The target is the DNA mismatch repair protein MutT from Priestia, possibly a single domain of it: MNTCSGFAIICLNDKDELLMVSQEKPNMPKCWSVPSGAIEGYERLEDCCIREVWNQTGYQVEIVKKIHENRSTTYNVGVHMTYFEVEILAGEKKVPTVDSYFWQPISKINHLNLLFEDEREVILNYIKKKKQFT

The starting design is an 86-residue minibinder: MIAELLEKIKKLSEEEKEKVLNAMVEFSKRYNKAKREGKKIPKPKLSDKELINRLLKDPSSLSDDEKVYVGLLISGSFPRIAQALN

The two are predicted to dock like this:
């Protein structure tokens, strides 16, 4: 059976904004998601996450904790997804602020057009717990 | 492109979905291997749109270089795509 593993990050700043990525295309609505990537089994999951976030967003991050994990089988493919809470480390951003990465106010999450609808609950549950203990 | 790919996959038959999803796993693995080995990944003559259409219709029609490049196009989102098809 083929297998795949991936990560996604949840990064909430002090202004209650979530780091998100958008996809725009002709004739289709803009879709939003969180930064993510795929890993090979021989690499440490956390190391891959930090490297890929740097490559994709230009932010240096540290992993705070694993907030969600899902294991499933889809069409004879084993799927393992891990969601990390991350914090941005002090320092300059090297990647342009362009293009597809934006800080979205958490108030908008319920109504954003999400690329992966199942992730809405993951995001909202995290926000609820985070605000419960501030 | 990933949003469009996901929408097109959702419209496939169950048999077609399985074929495409397993091809995506293979192509992602080919890309990761090439990346580990430090190989340059040349851009194919076919456009990204044409390559994705071949992935959807007949993944075996892609050349070895095209399979690696398609792996590059999808690898970051592939696990989430697979999760979304469940």
């Amino acid at each position: 059976m083929n297998t795949c593993s991936g990560f996604a990050i949840i990064c909430l700043n002090d202004k209650d904004e979530l780091l998100m990525v958008s996809q725009e295309k002709p004739n289709m609505p803009k879709c939003w998601s969180v930064p993510s990537g795929a890993i090979e089994g021989y690499e440490r999951l956390e190391d891959c996450c930090i490297r890929e976030v740097w490559n994709q967003t230009g932010y240096q991050v540290e992993i705070v904790k694993k907030i969600h994990e899902n294991r499933s089988t889809t069409y004879n493919v084993g799927v393992h997804m891990t969601y990390f809470e991350v914090e941005i480390l002090a320092g300059e951003k090297k990647v342009p602020t362009v293009d597809s990465y934006f800080w979205q106010p958490i108030s908008k999450i319920n109504h954003l057009n999400l690329l992966f609808e199942d992730e809405r609950e993951v995001i909202l549950n995290y926000i609820k717990k985070k605000k419960q203990f501030t | 492109m990933i949003a469009e790919l996901l929408e097109k996959i959702k419209k496939l038959s169950e048999e077609e979905k399985e074929k495409v999803l397993n091809a995506m796993v293979e192509f992602s693995k080919r890309y990761n291997k090439a990346k580990r080995e430090g190989k340059k990944i040349p851009k194919p003559k076919l456009s990204d749109k044409e390559l994705i259409n071949r992935l959807l219709k007949d993944p075996s029609s892609l050349s070895d270089d095209e399979k690696v490049y398609v792996g590059l196009l999808i690898s970051g989102s592939f696990p989430r795509i697979a999760q979304a098809l469940n």

The target site spans strands, loops and a helix. It offers nonpolar surface at Cys4, Tyr75, Val77, Met81, Leu115 and Phe116, polar groups at Gln23, Ser36 and Thr74, and negative charge at Glu40 and Glu119.

Every structure, gain, loss and tie below is computed rather than measured. Each mutant is built on and compared with the reference, the best design so far.

## Mutant 1

Binder Leu85, in helix 4, grazes target Thr74 and Tyr75. Will the target be bound less tightly after changing leucine 85 to valine?

Result: No, about equally tightly, by prediction. Valine rests against target Tyr75, while contacts elsewhere come and go, perhaps cancelling out.

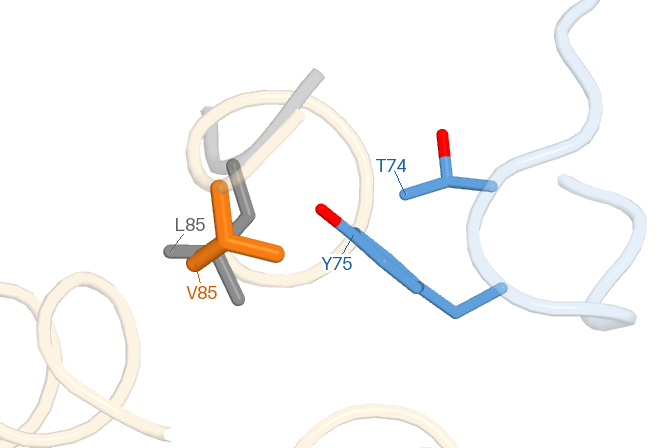
Leucine 85 to valine, with the old side chain gray, the new one orange, and target Thr74 and Tyr75 blue. Each close-up shows one of several predicted models, with close polar atoms joined by dashes; the discussion ignores those that don't recur across predictions.

## Mutant 2

Binder Ile2, in helix 1, hydrogen-bonds through its backbone to target Gln23. Would changing isoleucine 2 to glutamate make a stronger or a weaker candidate?

Result: Stronger, the prediction suggests, and this becomes the reference. Glutamate adds a side-chain bond to target Gln23 and lies against Leu115 and Phe116. An unbranched stem near the backbone may suit both the helix and this nonpolar patch.

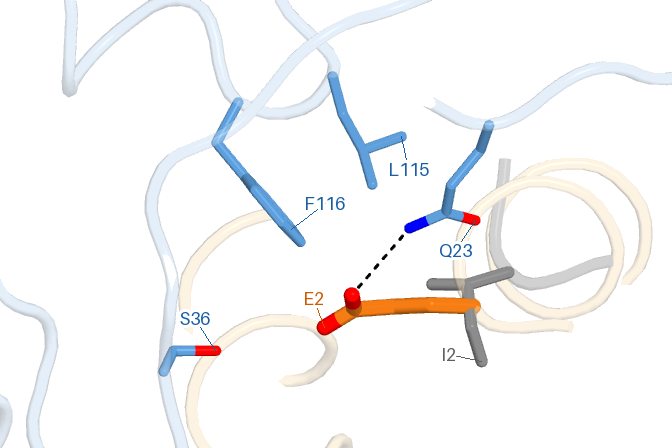
Isoleucine 2 to glutamate, with target Gln23, Leu115 and Phe116.

## Mutant 3

Binder Tyr31, in helix 2, hardly reaches target Glu40. True or false: swapping tyrosine 31 to arginine changes binding very little.

Result: True, as modelled. Arginine forms a salt bridge with target Glu40, but the cost of shedding water may offset it. Tyrosine stays.

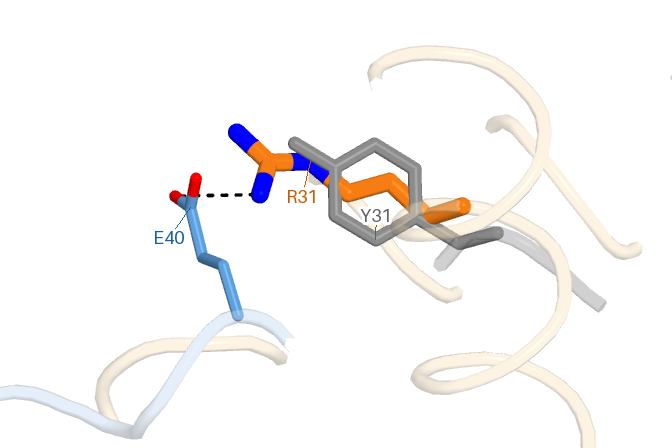
Tyrosine 31 to arginine, beside target Glu40.

## Mutant 4

Binder Glu14, in helix 2, leans on target Tyr75 and hydrogen-bonds to it. How does glutamate 14 to serine look for binding?

Result: Unremarkable, with predicted binding about unchanged. The shorter serine only skims target Tyr75, suggesting that the old contact is dispensable.

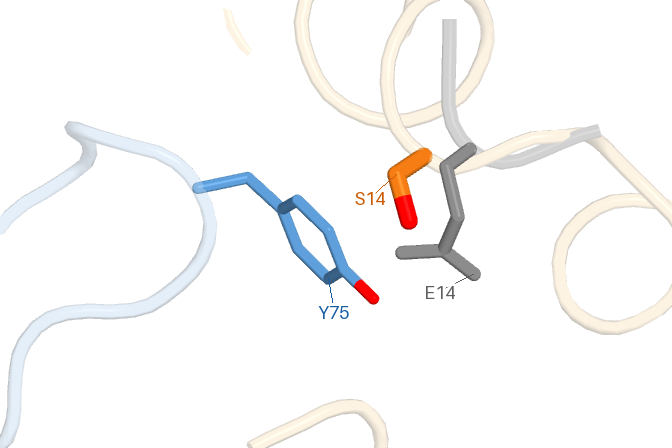
Glutamate 14 to serine, beside target Tyr75.

## Mutant 5

Binder Glu2 hydrogen-bonds to target Gln23 and meets Leu115 and Phe116. Should we expect glutamate 2 to leucine to boost binding?

Result: No, expect little change. Leucine loses the bonds to target Gln23 but keeps the nonpolar contacts, so packing may matter more here than charge.

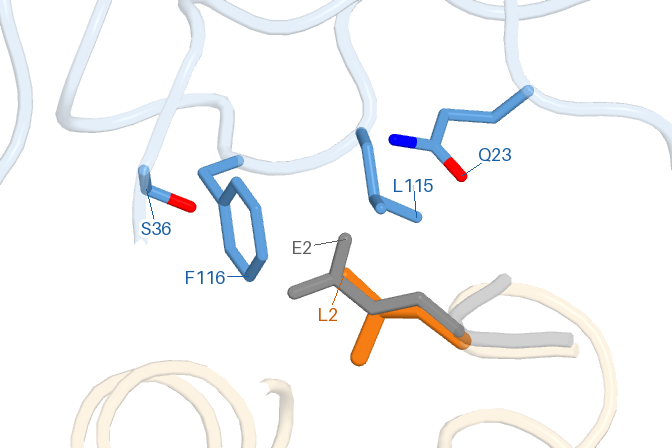
Glutamate 2 to leucine, with target Gln23, Leu115 and Phe116.

## Mutant 6

Binder Arg80, in helix 4, forms a salt bridge with target Glu119, hydrogen-bonds to Ser36 and the Val34 backbone, and presses against Met81 and Phe116. If we change arginine 80 to tryptophan, do we lose affinity?

Result: Yes, predicted affinity falls sharply. Tryptophan retains only target Phe116. Its rigid, neutral ring probably cannot replace a long side chain that delivers charge and hydrogen bonds together.

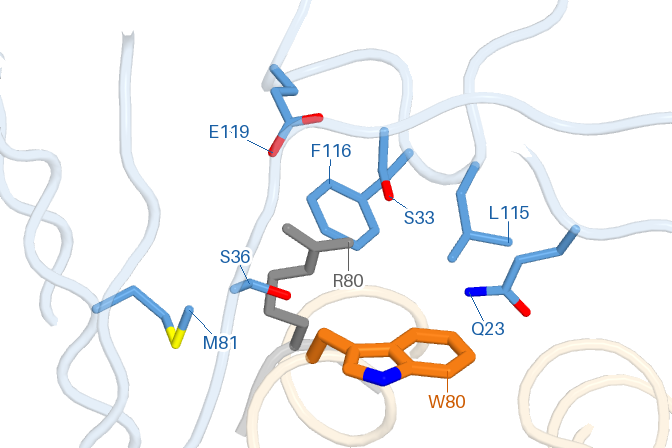
Arginine 80 to tryptophan, among target Ser36, Met81, Phe116 and Glu119.

## Mutant 7

Binder Arg80 holds its polar network around target Ser36 and Glu119, while binder Ala84, a turn away, touches target Phe116. Will the target be bound less tightly after arginine 80 to leucine plus alanine 84 to phenylalanine?

Result: Yes, far less tightly, by prediction. Leucine keeps only target Phe116, and the new phenylalanine finds no lasting contact. Losing arginine's network again is a likely cause, though bulk at position 84 may contribute.

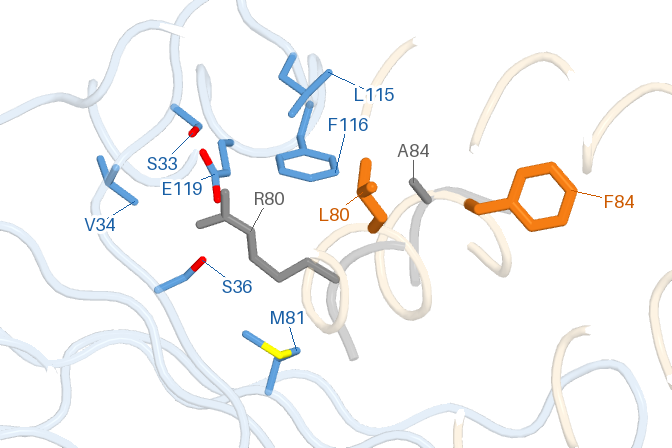
Arginine 80 to leucine and alanine 84 to phenylalanine, with target Ser36, Phe116 and Glu119.

## Mutant 8

Binder Asn32, in helix 2, brushes target Glu40, and binder Ala82, in helix 4, makes a backbone hydrogen bond to target Thr74. Would asparagine 32 to aspartate plus alanine 82 to serine make a stronger or a weaker candidate?

Result: Weaker, as computed. Serine preserves the backbone bond. Aspartate bonds to the target's Gly41 backbone but brings negative charge close to Glu40. Repulsion is plausible, although neither swap is tested alone.

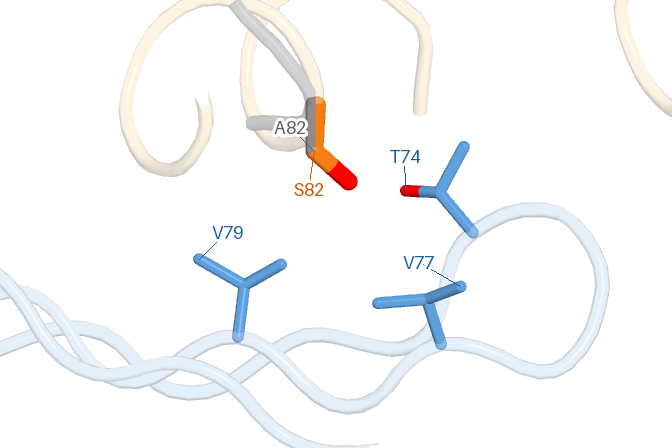
Alanine 82 to serine, with target Thr74, Val77 and Val79.

## Mutant 9

In helix 4, binder Ser75 grazes target Ala38, and binder Phe78 sits against target Cys4 and Val77. True or false: serine 75 to histidine plus phenylalanine 78 to valine changes binding very little.

Result: False; predicted binding improves, and both swaps join the reference. Histidine hydrogen-bonds to the target backbone at Ala38 and Ile39 and lies against Ala38 and Glu40. Valine still meets target Cys4. Histidine's longer reach may help, but the credit cannot be divided.

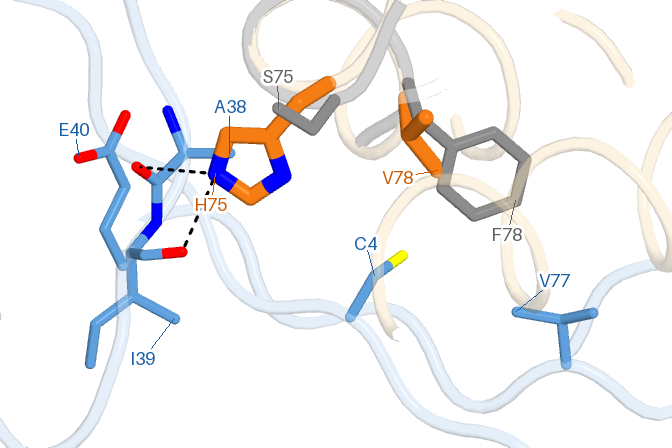
Serine 75 to histidine and phenylalanine 78 to valine, with target Cys4, Ala38, Ile39 and Glu40.

## Mutant 10

Binder Gln83, in helix 4, hydrogen-bonds to target Asn70 and Tyr83 and touches Met81. How does glutamine 83 to methionine look for binding?

Result: Unremarkable, with modelled binding much the same. Methionine fits against target Asn70 and Met81, and this packing may compensate for the lost hydrogen bonds.

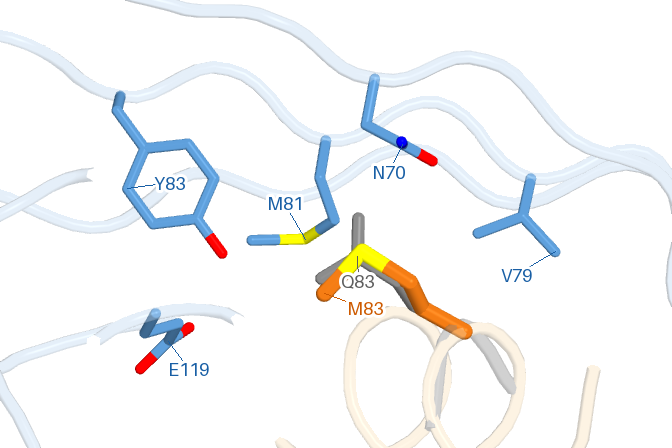
Glutamine 83 to methionine, with target Asn70, Met81 and Tyr83.

## Mutant 11

Binder Glu18, in helix 2, touches target Tyr75 and hydrogen-bonds to Asn76. Binder Gly76, in helix 4, skims target Gly37 and Ala38. Should we expect glutamate 18 to lysine plus glycine 76 to arginine to boost binding?

Result: No, expect no real change. Lysine keeps target Tyr75 but loses the hydrogen bond. Arginine only brushes target Glu52 and nearby residues, so neither new charge seems to find a firm partner.

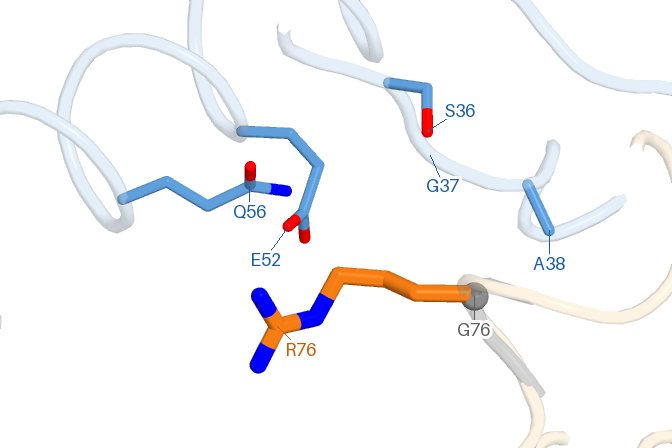
Glycine 76 to arginine, with target Ser36, Gly37, Ala38, Glu52 and Gln56.

## Mutant 12

Binder Asn22, in helix 2, hydrogen-bonds to target Asn2 and the Tyr75 backbone. If we change asparagine 22 to glutamate, do we lose affinity?

Result: No, predicted affinity is kept. Glutamate makes no persistent target contact, which suggests that asparagine's bonds bring little net benefit.

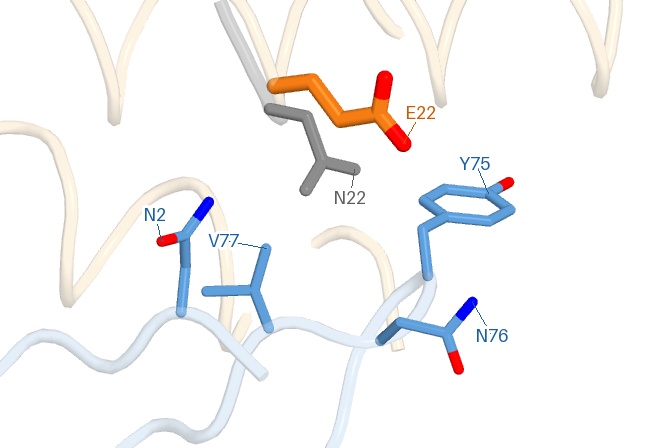
Asparagine 22 to glutamate, with target Asn2 and Tyr75.

## Mutant 13

The reference retains Asn22 and its bonds to target Asn2 and Tyr75. Will the target be bound less tightly after changing asparagine 22 to tyrosine?

Result: No, about as tightly, as computed. Tyrosine keeps the bond to the target backbone and settles against Tyr75 and Val77, while some other contacts lapse. The position appears tolerant.

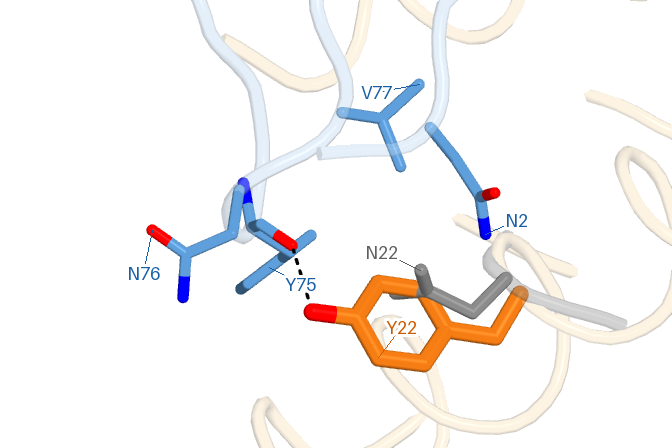
Asparagine 22 to tyrosine, with target Asn2, Tyr75 and Val77.

## Mutant 14

In the current reference, binder Tyr31 rests on target Glu40 and hydrogen-bonds to it. Would tyrosine 31 to arginine make a stronger or a weaker candidate?

Result: Stronger, by prediction, and the swap is carried forward. Arginine forms a salt bridge with target Glu40, and binder Asn86 gains a hydrogen bond to target Thr74. The same bridge brings no gain in mutant 3, so it cannot be the whole explanation. Binder His75 and Val78, added since, may change its surroundings.

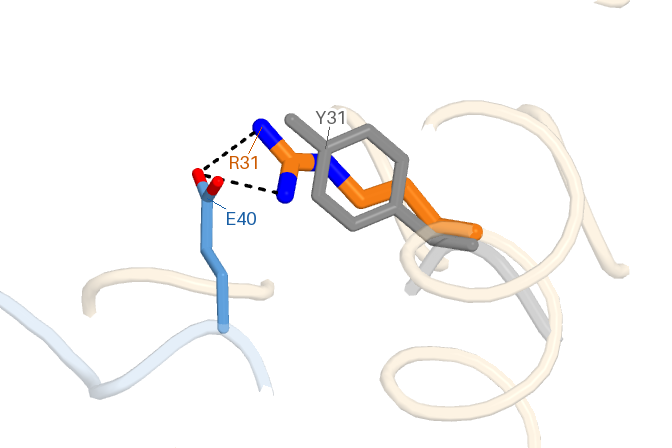
Tyrosine 31 to arginine, next to target Glu40.

## Mutant 15

Binder Glu2 still engages target Gln23, Leu115 and Phe116. True or false: glutamate 2 to methionine changes binding very little.

Result: True, as modelled. Like leucine, methionine gives up target Gln23 and keeps Leu115 and Phe116, again suggesting that packing suffices.

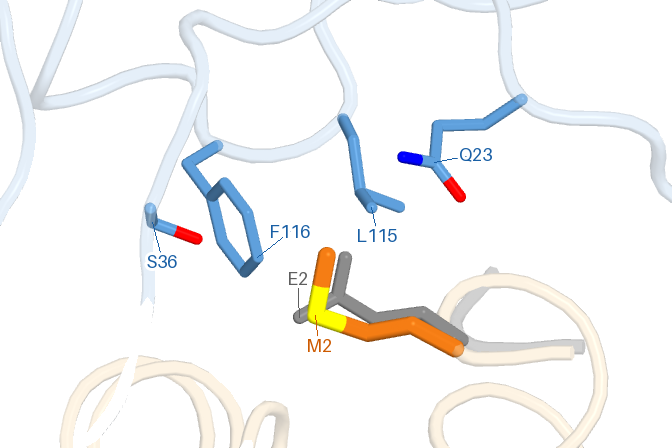
Glutamate 2 to methionine, with target Gln23, Leu115 and Phe116.

## Mutant 16

Binder Leu21, in helix 2, nestles against target Thr74, Tyr75 and Val77, while binder Gly76 grazes target Ser36, Gly37 and Ala38. How does leucine 21 to tyrosine plus glycine 76 to tyrosine look for binding?

Result: Poor; predicted binding deteriorates greatly. Binder Tyr21 keeps leucine's partners and binder Tyr76 hydrogen-bonds to target Glu52, but binder Glu14, Glu18 and Asn22 lose contacts. The added bulk may displace helix 2, and either ring could be responsible.

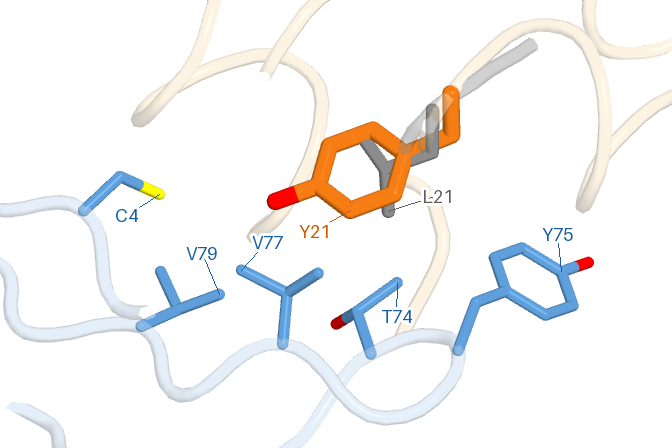
Leucine 21 to tyrosine, with target Thr74, Tyr75 and Val77.

## Mutant 17

Binder Val68, in helix 4, has no lasting contact with the target. Should we expect valine 68 to isoleucine to boost binding?

Result: No, expect about the same. Isoleucine also stays clear of the target, which probably explains the tie.

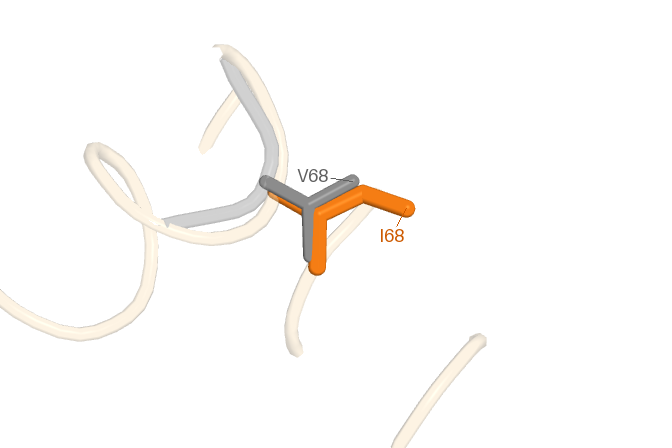
Valine 68 to isoleucine, with no target residue near enough to draw.

## Mutant 18

Binder Glu4, in helix 1, lies against target Lys25, and binder Val78 against target Cys4. If we change glutamate 4 to arginine and valine 78 to aspartate, do we lose affinity?

Result: Yes, computed affinity falls steeply. Arginine merely brushes target Pro26, aspartate scarcely reaches Cys4, and helix 1 loses packing against target Leu115 and Phe116. Positive charge near a lysine and an acid at a nonpolar contact are both plausible causes.

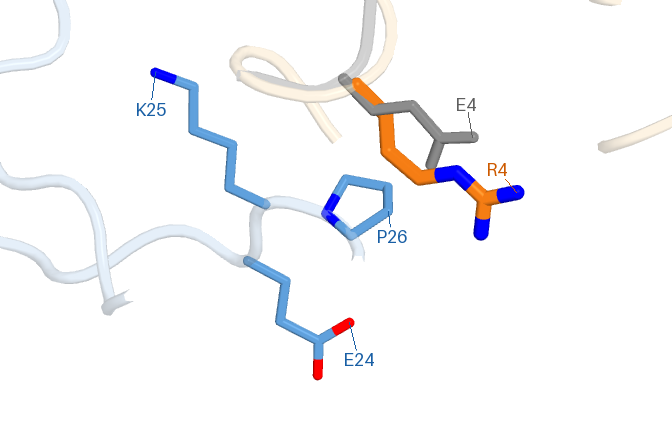
Glutamate 4 to arginine, with target Glu24, Lys25 and Pro26.

## What the predictions favor

The best design overall is mutant 14: MEAELLEKIKKLSEEEKEKVLNAMVEFSKRRNKAKREGKKIPKPKLSDKELINRLLKDPSSLSDDEKVYVGLLIHGSVPRIAQALN

It combines isoleucine 2 to glutamate, tyrosine 31 to arginine, serine 75 to histidine and phenylalanine 78 to valine, and is predicted to bind far better than the start.

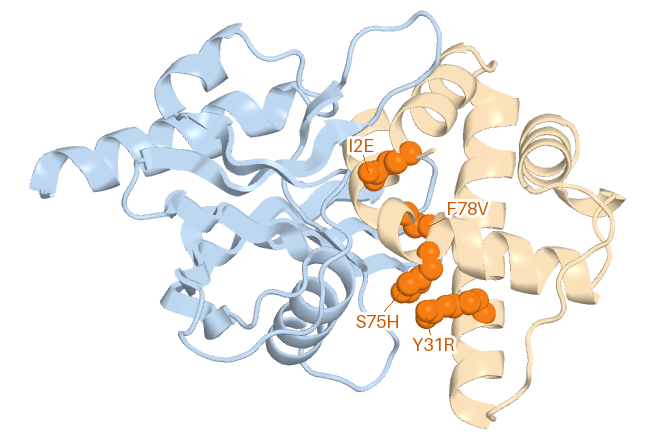
The final complex, with the target pale blue, the binder pale orange and side chains that differ from the start as orange spheres.

The predictions favor an interface built around binder helix 4. Its clearest requirement is arginine at 80, reaching target Val34, Ser36 and Glu119. Histidine at 75 and nonpolar valine at 78 are favored as a pair. Binder Pro79 sits against the target's strands, though no mutant tests it.

On the flanks, binder position 2 does equally well with glutamate, leucine or methionine against target Leu115 and Phe116. Arginine at 31, facing target Glu40, helps once binder His75 and Val78 are present. Binder positions 14, 22, 68, 83 and 85 tolerate the swaps tried.

The predictions disfavor replacing binder Arg80. On the less certain evidence of paired swaps, they also argue against acids at binder positions 32 and 78, arginine at 4, and large rings at 21, 76 and 84.